The target is a DUF4375 domain-containing protein from Paenibacillus.

Target sequence: MIIAYMENEELESMEDQSLGAACFAPLIRAYKEEESSGGDFAGKVYPQLSRGQQALFAFWTYYSHVRDSKTDLYWWSAYFMAIPLRWKAVQAGLGLFGDKSTLKIVKAMEAALSERGHPRSLAGFDVSFEDLEHDPPLSAIVSEHYDQLLSALPATLGHIAAYIKSHREEFIHIRS

Starting minibinder: MRAEDLLKMKKIVPFKVKKTGRIDPKEAERFEREFDELVEYHNRFLASGNFDPEEDLEIKRAMLDLLDRYDPNAVLF

Backbone model:
């Protein structure tokens, strides 16, 4: 039900990012459908997902934002950190996929933001895209981590694609 | 999704649309206007003291549809 449908040739020929995106698409659609009907995705649907689907959902909602720019890396890391269950789910998901390089960067971002006293809850959340303009040392740290992230992501997407292919019953139904 | 979650969307989405530069400026202005109108309508609804769960859901659905147009991977809590 919450899985991707594709031809076997599609699966075999997809680039890593495309395969991750294809398997994520039914998950985010299920989120939107549940929430738009007054449901509770986090309480009702997410726990029914497989471990691999949970990992992909958690990571992809982070990844698809933070990859866009260093400012996005800063802001979205702060936002996820303010939602501890999501922040932990991103890290656990990277662990499940066997990825160490992006996980190290996520932890380094946490350390940098924690040193600045960034919040661990959304109550009074006031983190701004403009914060880096007013904190040159933090801006330099985030820039370094962003460059490292861009270098690490191809391998991370490869780990995810490999996990999907070795656990494809969790993600994919091959059309006859 | 709760009214508190919608207030957090209010802070996130207008800034992202305005600052990323990945969205056509005319589309960004339209998004900001539409989102501000939904937020203002929702604020008046909440201040009315006549909470209607179906109307609350309709407003939230409209905000989710608008967000989907500009940030389809956003997940709210």
């Amino acid at each position: 039900m919450i899985i991707a449908y594709m031809e076997n040739e599609e699966l075999e020929s997809m680039e890593d990012q495309s395969l991750g995106a294809a398997c994520f698409a039914p998950l985010i659609r299920a989120y939107k459908e549940e929430e738009s009907s007054g449901g509770d995705f986090a309480g009702k649907v997410y726990p029914q997902l497989s471990r691999g689907q949970q990992a992909l959902f958690a990571f992809w909602t982070y990844y698809s934002h933070v990859r866009d720019s260093k400012t996005d890396l800063y802001w979205w890391s702060a936002y996820f950190m303010a939602i501890p269950l999501r922040w932990k789910a991103v890290q656990a998901g990277l662990g499940l996929f066997g990825d160490k390089s992006t996980l190290k960067i996520v932890k380094a971002m946490e350390a940098a933001l924690s040193e600045r006293g960034h919040p661990r809850s959304l109550a009074g959340f006031d983190v701004s895209f403009e914060d880096l303009e007013h904190d040159p040392p933090l801006s330099a740290i985030v820039s370094e981590h962003y460059d490292q992230l861009l270098s690490a992501l191809p391998a991370t997407l490869g780990h995810i694609a490999a996990y999907i292919k070795s656990h494809r019953e969790e993600f994919i139904h091959i059309r006859s | 999704m709760r009214a508190e979650d919608l207030l957090k969307m209010k802070k996130i989405v207008p800034f992202k649309v305005k600052k990323t530069g990945r969205i056509d400026p005319k589309e960004a202005e339209r998004f900001e206007r539409e989102f501000d109108e939904l937020v203002e309508y929702h604020n008046r609804f909440l201040a009315s003291g006549n909470f209607d769960p179906e109307e609350d859901l309709e407003i939230k659905r409209a905000m989710l549809d608008l967000l989907d147009r500009y940030d389809p991977n956003a997940v709210l809590f």

All structures and binding outcomes here are computed predictions, not measurements.

## Mutant 1

Given R22A+L76I+F77N, the mutant is expected to bind less well than its parent, the starting design. Binder Arg22 forms a salt bridge with target Asp68, which alanine cannot keep. In the binder's tail, Leu76 hydrogen-bonds through its backbone to target Tyr31, and Phe77 grazes target Arg86. The mutant cannot be placed reliably, so its own contacts are unknown.

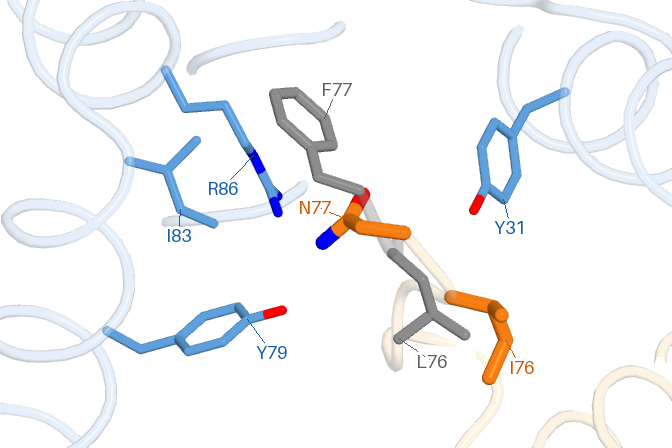
F77N and L76I overlaid on the parent's pose near target Tyr31, Tyr79, Ile83 and Arg86, with old side chains gray, new ones orange and target residues blue. Throughout, dashed lines are the polar contacts of just the one model drawn; the text counts only contacts that most of the models share.

## Mutant 2

With F15R+R61M+V75F in place, the binder underperforms the parent in predicted binding. Binder Val75 nestles against target Tyr31, Phe57, Thr61 and Arg86, where phenylalanine may be too bulky. Methionine cannot reproduce binder Arg61's hydrogen bond to the target Ser36 backbone, while binder Phe15 has no steady contact to lose. No reliable pose emerges.

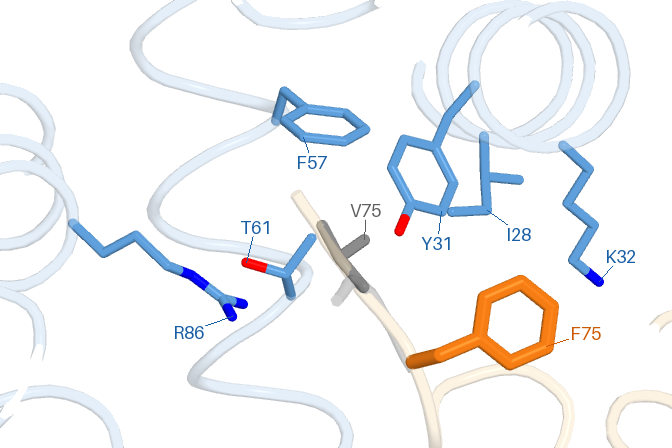
V75F among target Tyr31, Phe57, Thr61 and Arg86.

## Mutant 3

Swapping in F15Y+D71P+L76I leaves a weaker predicted binder, with no dependable pose. Binder Asp71 hydrogen-bonds to target His65. Proline lacks that polar side chain and constrains the loop, a plausible cost, though the other swaps may contribute.

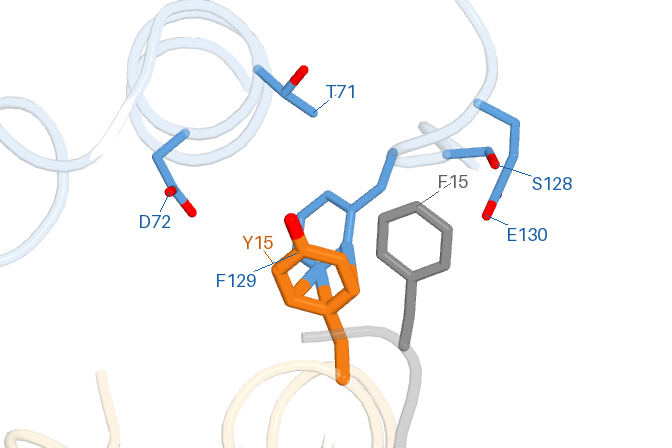
F15Y near target Thr71, Asp72 and Phe129.

## Mutant 4

M1R+R61H+D68Q yields a looser binder in the model, and its placement is uncertain. Neutral glutamine gives up binder Asp68's salt bridge to target Lys32. Histidine may be too short to reach target Ser36 as binder Arg61 does. Binder Met1 has no lasting contact.

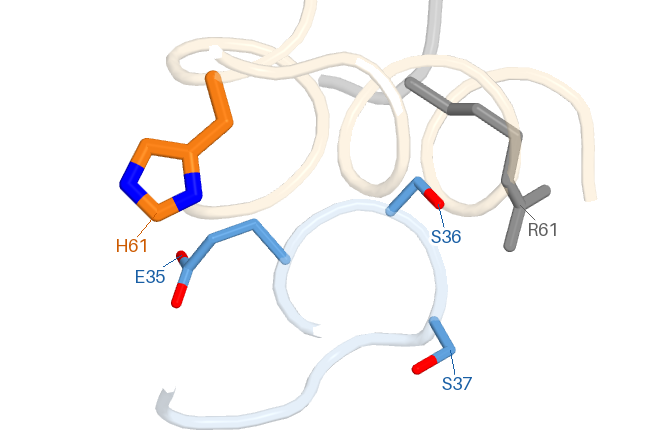
R61H overlaid on the parent's pose beside target Glu35, Ser36 and Ser37.

## Mutant 5

The M1F+F15L+A74N mutant is predicted to associate less readily than the parent and has no clear pose. Binder Met1 and Phe15 make no steady contacts, and Ala74 only brushes target Ile28, Tyr31 and His65. The contacts do not explain this loss.

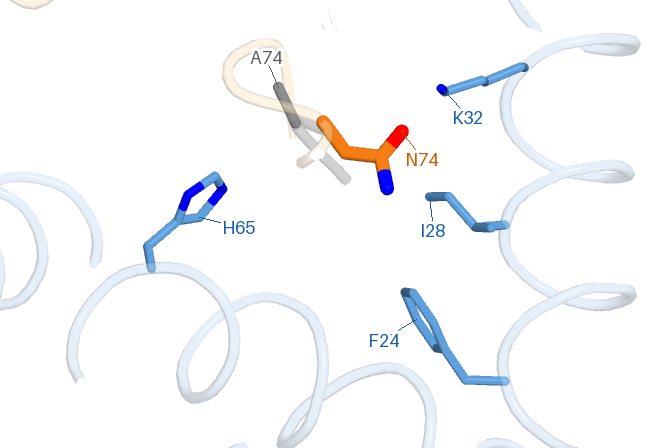
A74N near target Phe24, Ile28, Lys32 and His65.

## Mutant 6

Given I12L+D68S+N73F, predicted binding falls short of the parent's, and the pose is unresolved. Serine removes binder Asp68's charge pairing with target Lys32. Phenylalanine cannot make binder Asn73's side-chain hydrogen bond to target Ser64, while binder Ile12 merely skims target Tyr79. Their shares of the loss cannot be separated.

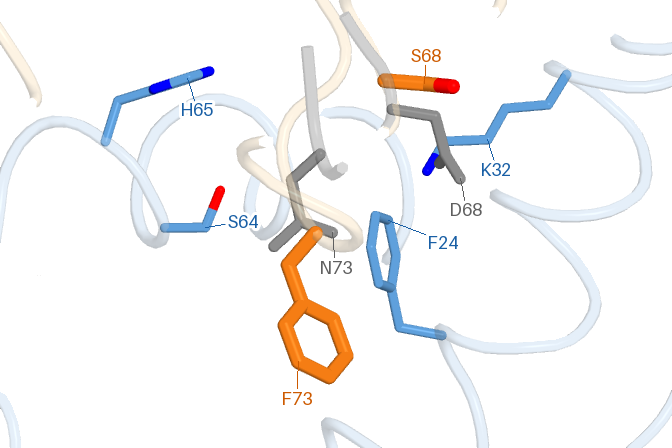
N73F and D68S with target Phe24, Lys32, Ser64 and His65.

## Mutant 7

With I12V+L57A+F77V, the binder is expected to underperform the parent. Each swap shrinks a hydrophobic side chain. Binder Leu57, on the third helix, rests on target Ser36, Ser37 and Gly38, whereas Ile12 and Phe77 make only glancing contact. Lost packing is plausible, but there is no trustworthy pose to confirm it.

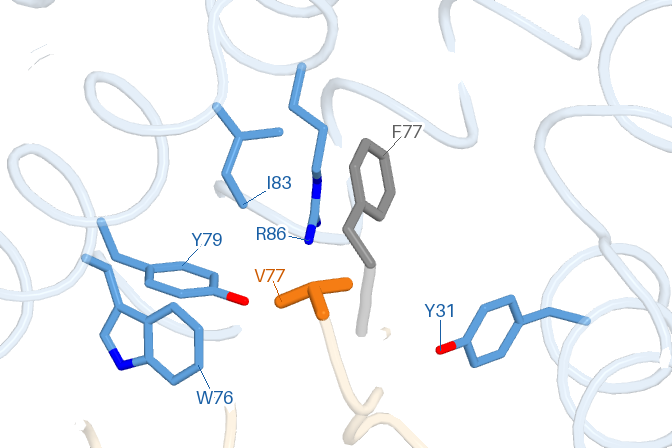
F77V near target Tyr31, Tyr79, Ile83 and Arg86.

## Mutant 8

Swapping in K11E+R61Q+P72L weakens predicted binding and leaves the pose uncertain. Binder Lys11 hydrogen-bonds to the target Phe125 backbone, and glutamate cannot act as the same donor. Binder Arg61's link to target Ser36 is also at risk. Binder Pro72 may shape the loop for its backbone bond to target Lys32.

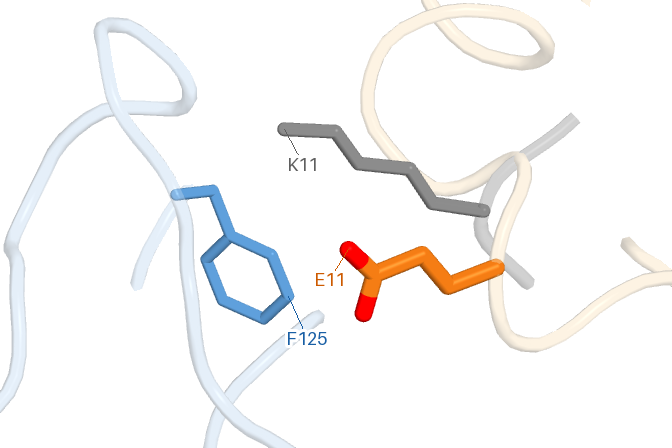
K11E beside target Phe125.

## Mutant 9

L57M+N73L+A74V yields a looser predicted binder that the model cannot seat firmly. Leucine offers target Ser64 no polar side chain in place of binder Asn73. Valine adds bulk to the same loop, and methionine puts a more flexible side chain against target Ser36 to Gly38. Any of these could matter.

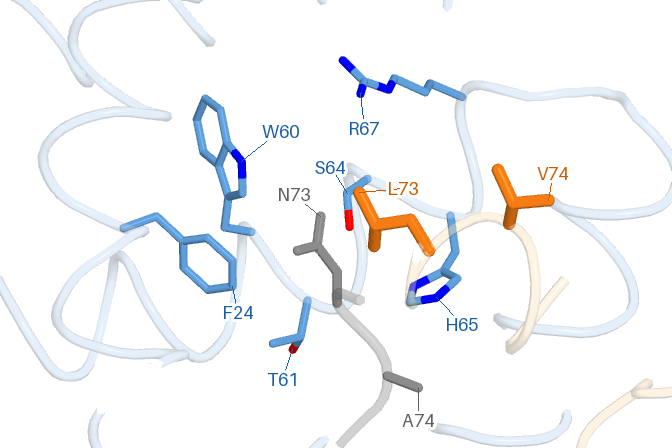
N73L and A74V overlaid on the parent's pose near target Phe24, Ser64 and His65.

## Mutant 10

The K19R+D71H+V75H mutant is expected to associate less readily than the parent, again without a reliable pose. Histidine may be too large for binder Val75's pocket by target Tyr31 and Phe57. Replacing binder Asp71 could upset its bond to target His65. K19R preserves the charge of a residue that just reaches target Phe129.

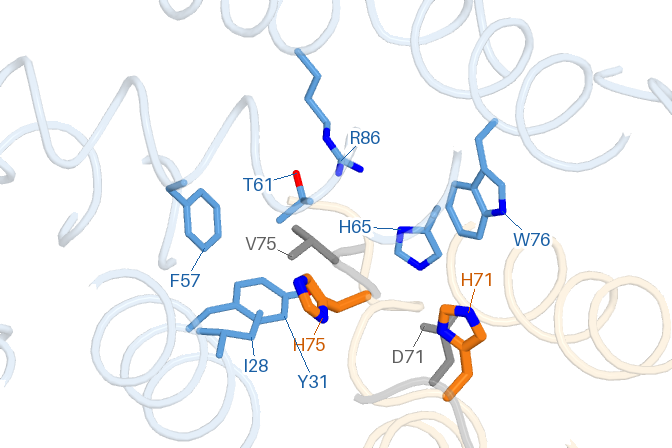
V75H and D71H overlaid on the parent's pose near target Tyr31, Phe57, Thr61 and His65.

## Mutant 11

Given M1A+K8F+P72R, the mutant falls short of the parent in computed binding and has no settled pose. Of these binder residues, only Pro72 holds a steady contact, with target Lys32. As with leucine, losing the proline ring may loosen the loop, though neither swap is tested alone.

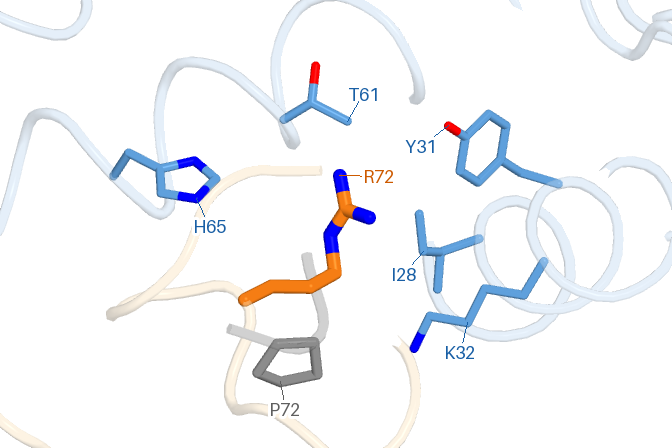
P72R overlaid on the parent's pose near target Tyr31, Lys32 and His65.

## Mutant 12

With L57V+L64I+V75L, the binder underperforms the parent in the prediction, and its placement is unclear. Binder Leu57 and Leu64 lie along target Glu35 to Gly38, and their beta-branched replacements suit a helix less well. Leucine, like phenylalanine and histidine, may overfill binder Val75's pocket.

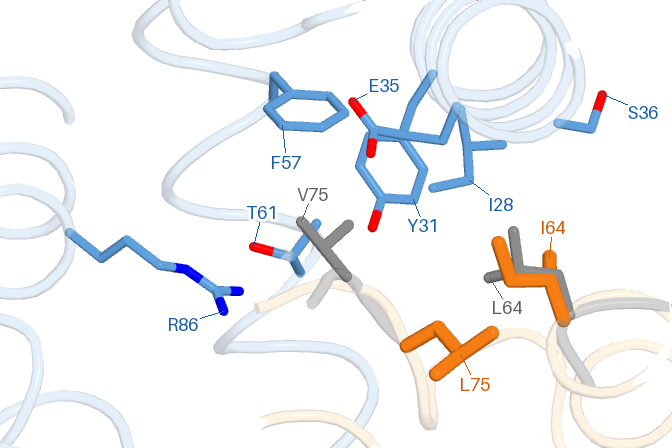
V75L and L64I overlaid on the parent's pose near target Tyr31, Glu35, Ser36 and Phe57.

## Mutant 13

Swapping in I23T+D36N+N43D makes a far stronger predicted binder, which becomes the parent. Binder position 23 on the first helix becomes more polar, and a negative charge moves from 36 to 43 on the second. None steadily touches the target before or after, so direct contacts do not explain the gain. An effect on the binder's own fold is possible.

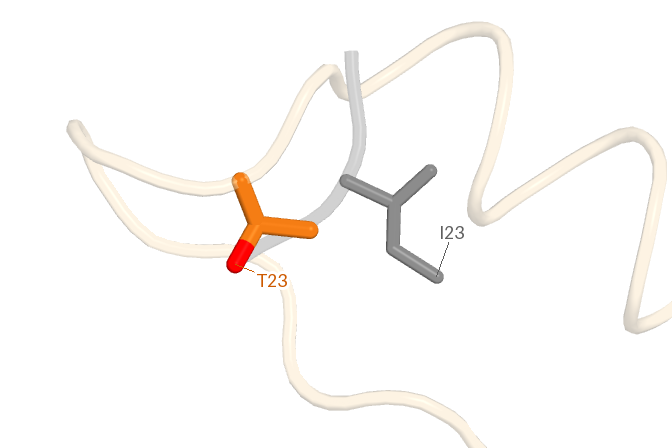
I23T, with no target residue close enough to draw.

## Mutant 14

A3E+F31Y+H42Y yields a much looser predicted binder than the new parent, with no credible pose. None of these binder positions has a steady target contact. The tyrosines might disturb the second helix's packing, but the interface offers no explanation.

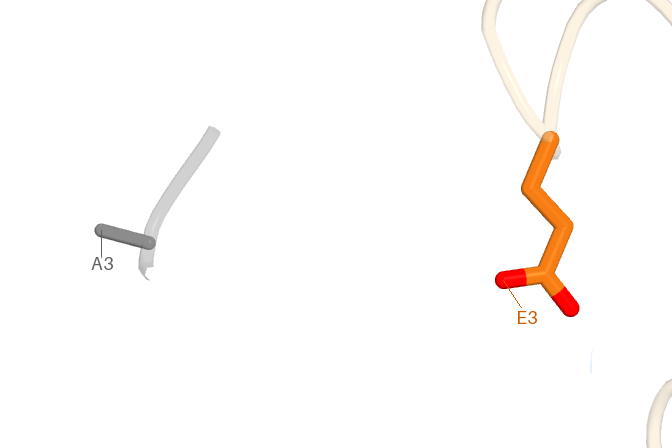
A3E overlaid on the parent's pose, with no target residue in range.

## Mutant 15

The K8Y+L57Y+L64Q mutant is predicted to associate far less readily than the parent and cannot be positioned reliably. Binder Leu57 lies on target Ser37 and Gly38, where tyrosine may fit poorly. Glutamine makes binder Leu64's contact with target Tyr31, Glu35 and Ser36 more polar. Binder Lys8 has no steady partner here.

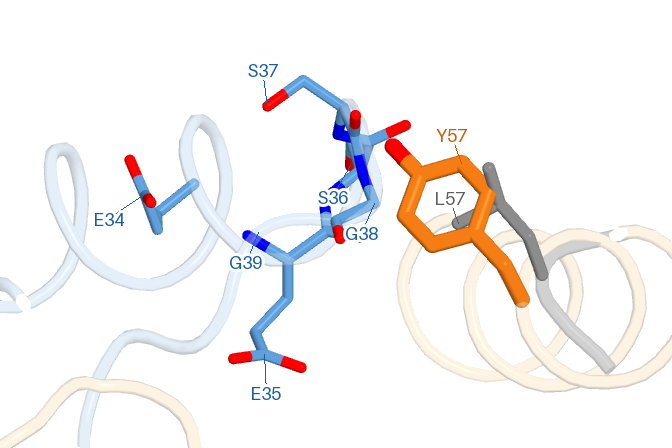
L57Y overlaid on the parent's pose along target Glu34 to Gly39.

## Mutant 16

Given K8S+V13K+F77W, expected binding falls far below the parent's, and no firm pose is found. Binder Val13 sits against target Trp75, Tyr79 and Phe125, so lysine may force a charge into an aromatic patch. Tryptophan enlarges binder Phe77, which lightly touches target Tyr79, Ile83 and Arg86.

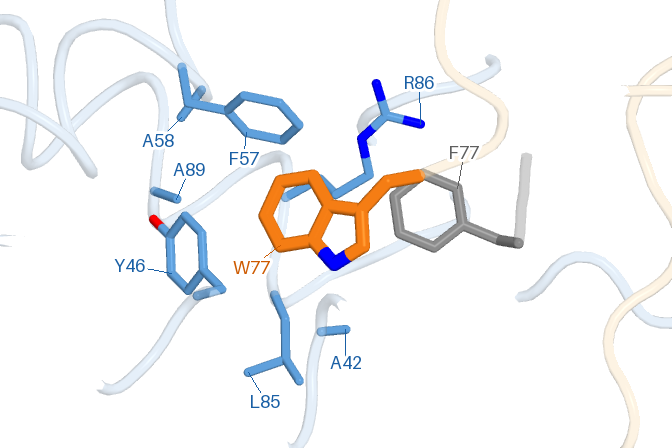
F77W overlaid on the parent's pose near target Ala42, Tyr46, Phe57 and Arg86.

## Mutant 17

With A3E+A28G+M63L, the binder far outperforms the parent in predicted binding and replaces it. These positions, one on each helix, make no steady target contact before or after, but the pose shifts. Binder Lys8 now leans on target Ile83 and Leu122, while binder Val13 leaves its aromatic patch. Binder Asp5 approaches the like-charged target Glu35.

The gain may come from this reseating, though no single swap can be credited. A3E also appears in mutant 14, so its companions evidently matter.

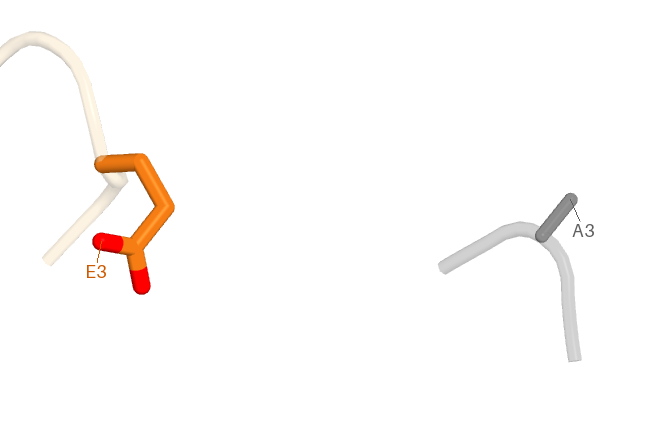
A3E with the old binder overlaid on the new pose and no target residue in range.

## Mutant 18

Swapping in F15Y+N73F+A74H leaves an about equally good predicted binder, so the parent stays. Binder Phe15 now lies on target Asp72, Trp75, Trp76 and Phe129. Tyrosine adds hydrogen bonds to target Asp72, trading contact with Trp76 for Thr71. Binder Phe73 exchanges the hydrogen bond to target Ser64 for packing on Phe24 and Ser64, while binder His74 stays peripheral.

Elsewhere, binder Arg2 and Lys60 engage target Glu35, and binder Asp68 loses packing on target Lys32. Gains and losses may cancel. F15Y and N73F are tolerated here, so their earlier mutants do not rule them out.

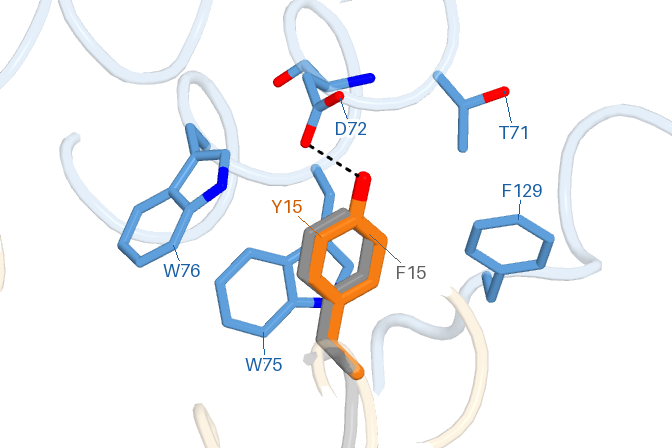
F15Y among target Thr71, Asp72, Trp75, Trp76 and Phe129.

## What the predictions favor

The best design is mutant 17, carrying A3E+I23T+A28G+D36N+N43D+M63L. It has a confidently modelled interface and is predicted to bind far better than the start.

Final sequence: MREEDLLKMKKIVPFKVKKTGRTDPKEGERFEREFNELVEYHDRFLASGNFDPEEDLEIKRALLDLLDRYDPNAVLF

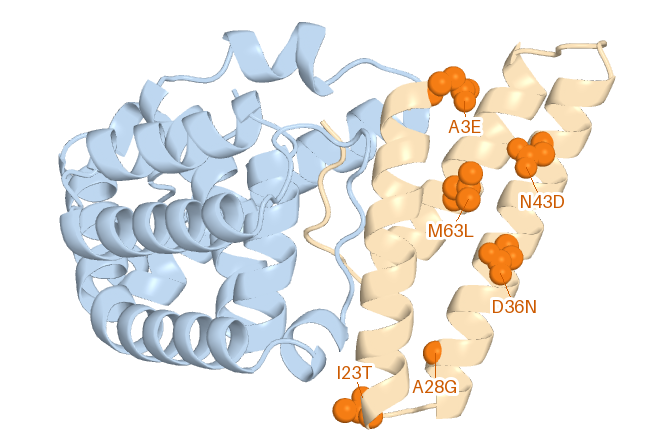
The final complex, with the target pale blue, the binder pale orange and side chains that differ from the start as orange spheres.

On the binder's first helix, the predictions favor hydrophobic Ile12 and an aromatic ring at 15 against target Trp75 and its neighbors. Positive side chains complement the target's acids: binder Lys18 pairs with target Glu130, Lys19 with Asp68 and Asp72, and Arg22 with Glu133. Binder Lys11 bonds to the target Phe125 backbone.

On the third helix, they favor leucines at 57 and 64, Arg61 reaching target Ser36, and acidic Asp68 facing target Lys32. In the tail, they favor Asp71 bonding to target His65, proline at 72, compact Val75 by target Tyr31 and Phe57, and aromatic Phe77 against target Tyr31, Phe41, Tyr46 and Phe57.

Enlarging binder Val75, replacing Pro72 or Arg61, and neutralizing Asp68 all look best avoided, although each is tested only alongside other swaps. Both large predicted gains leave the contact residues intact and change positions away from the interface.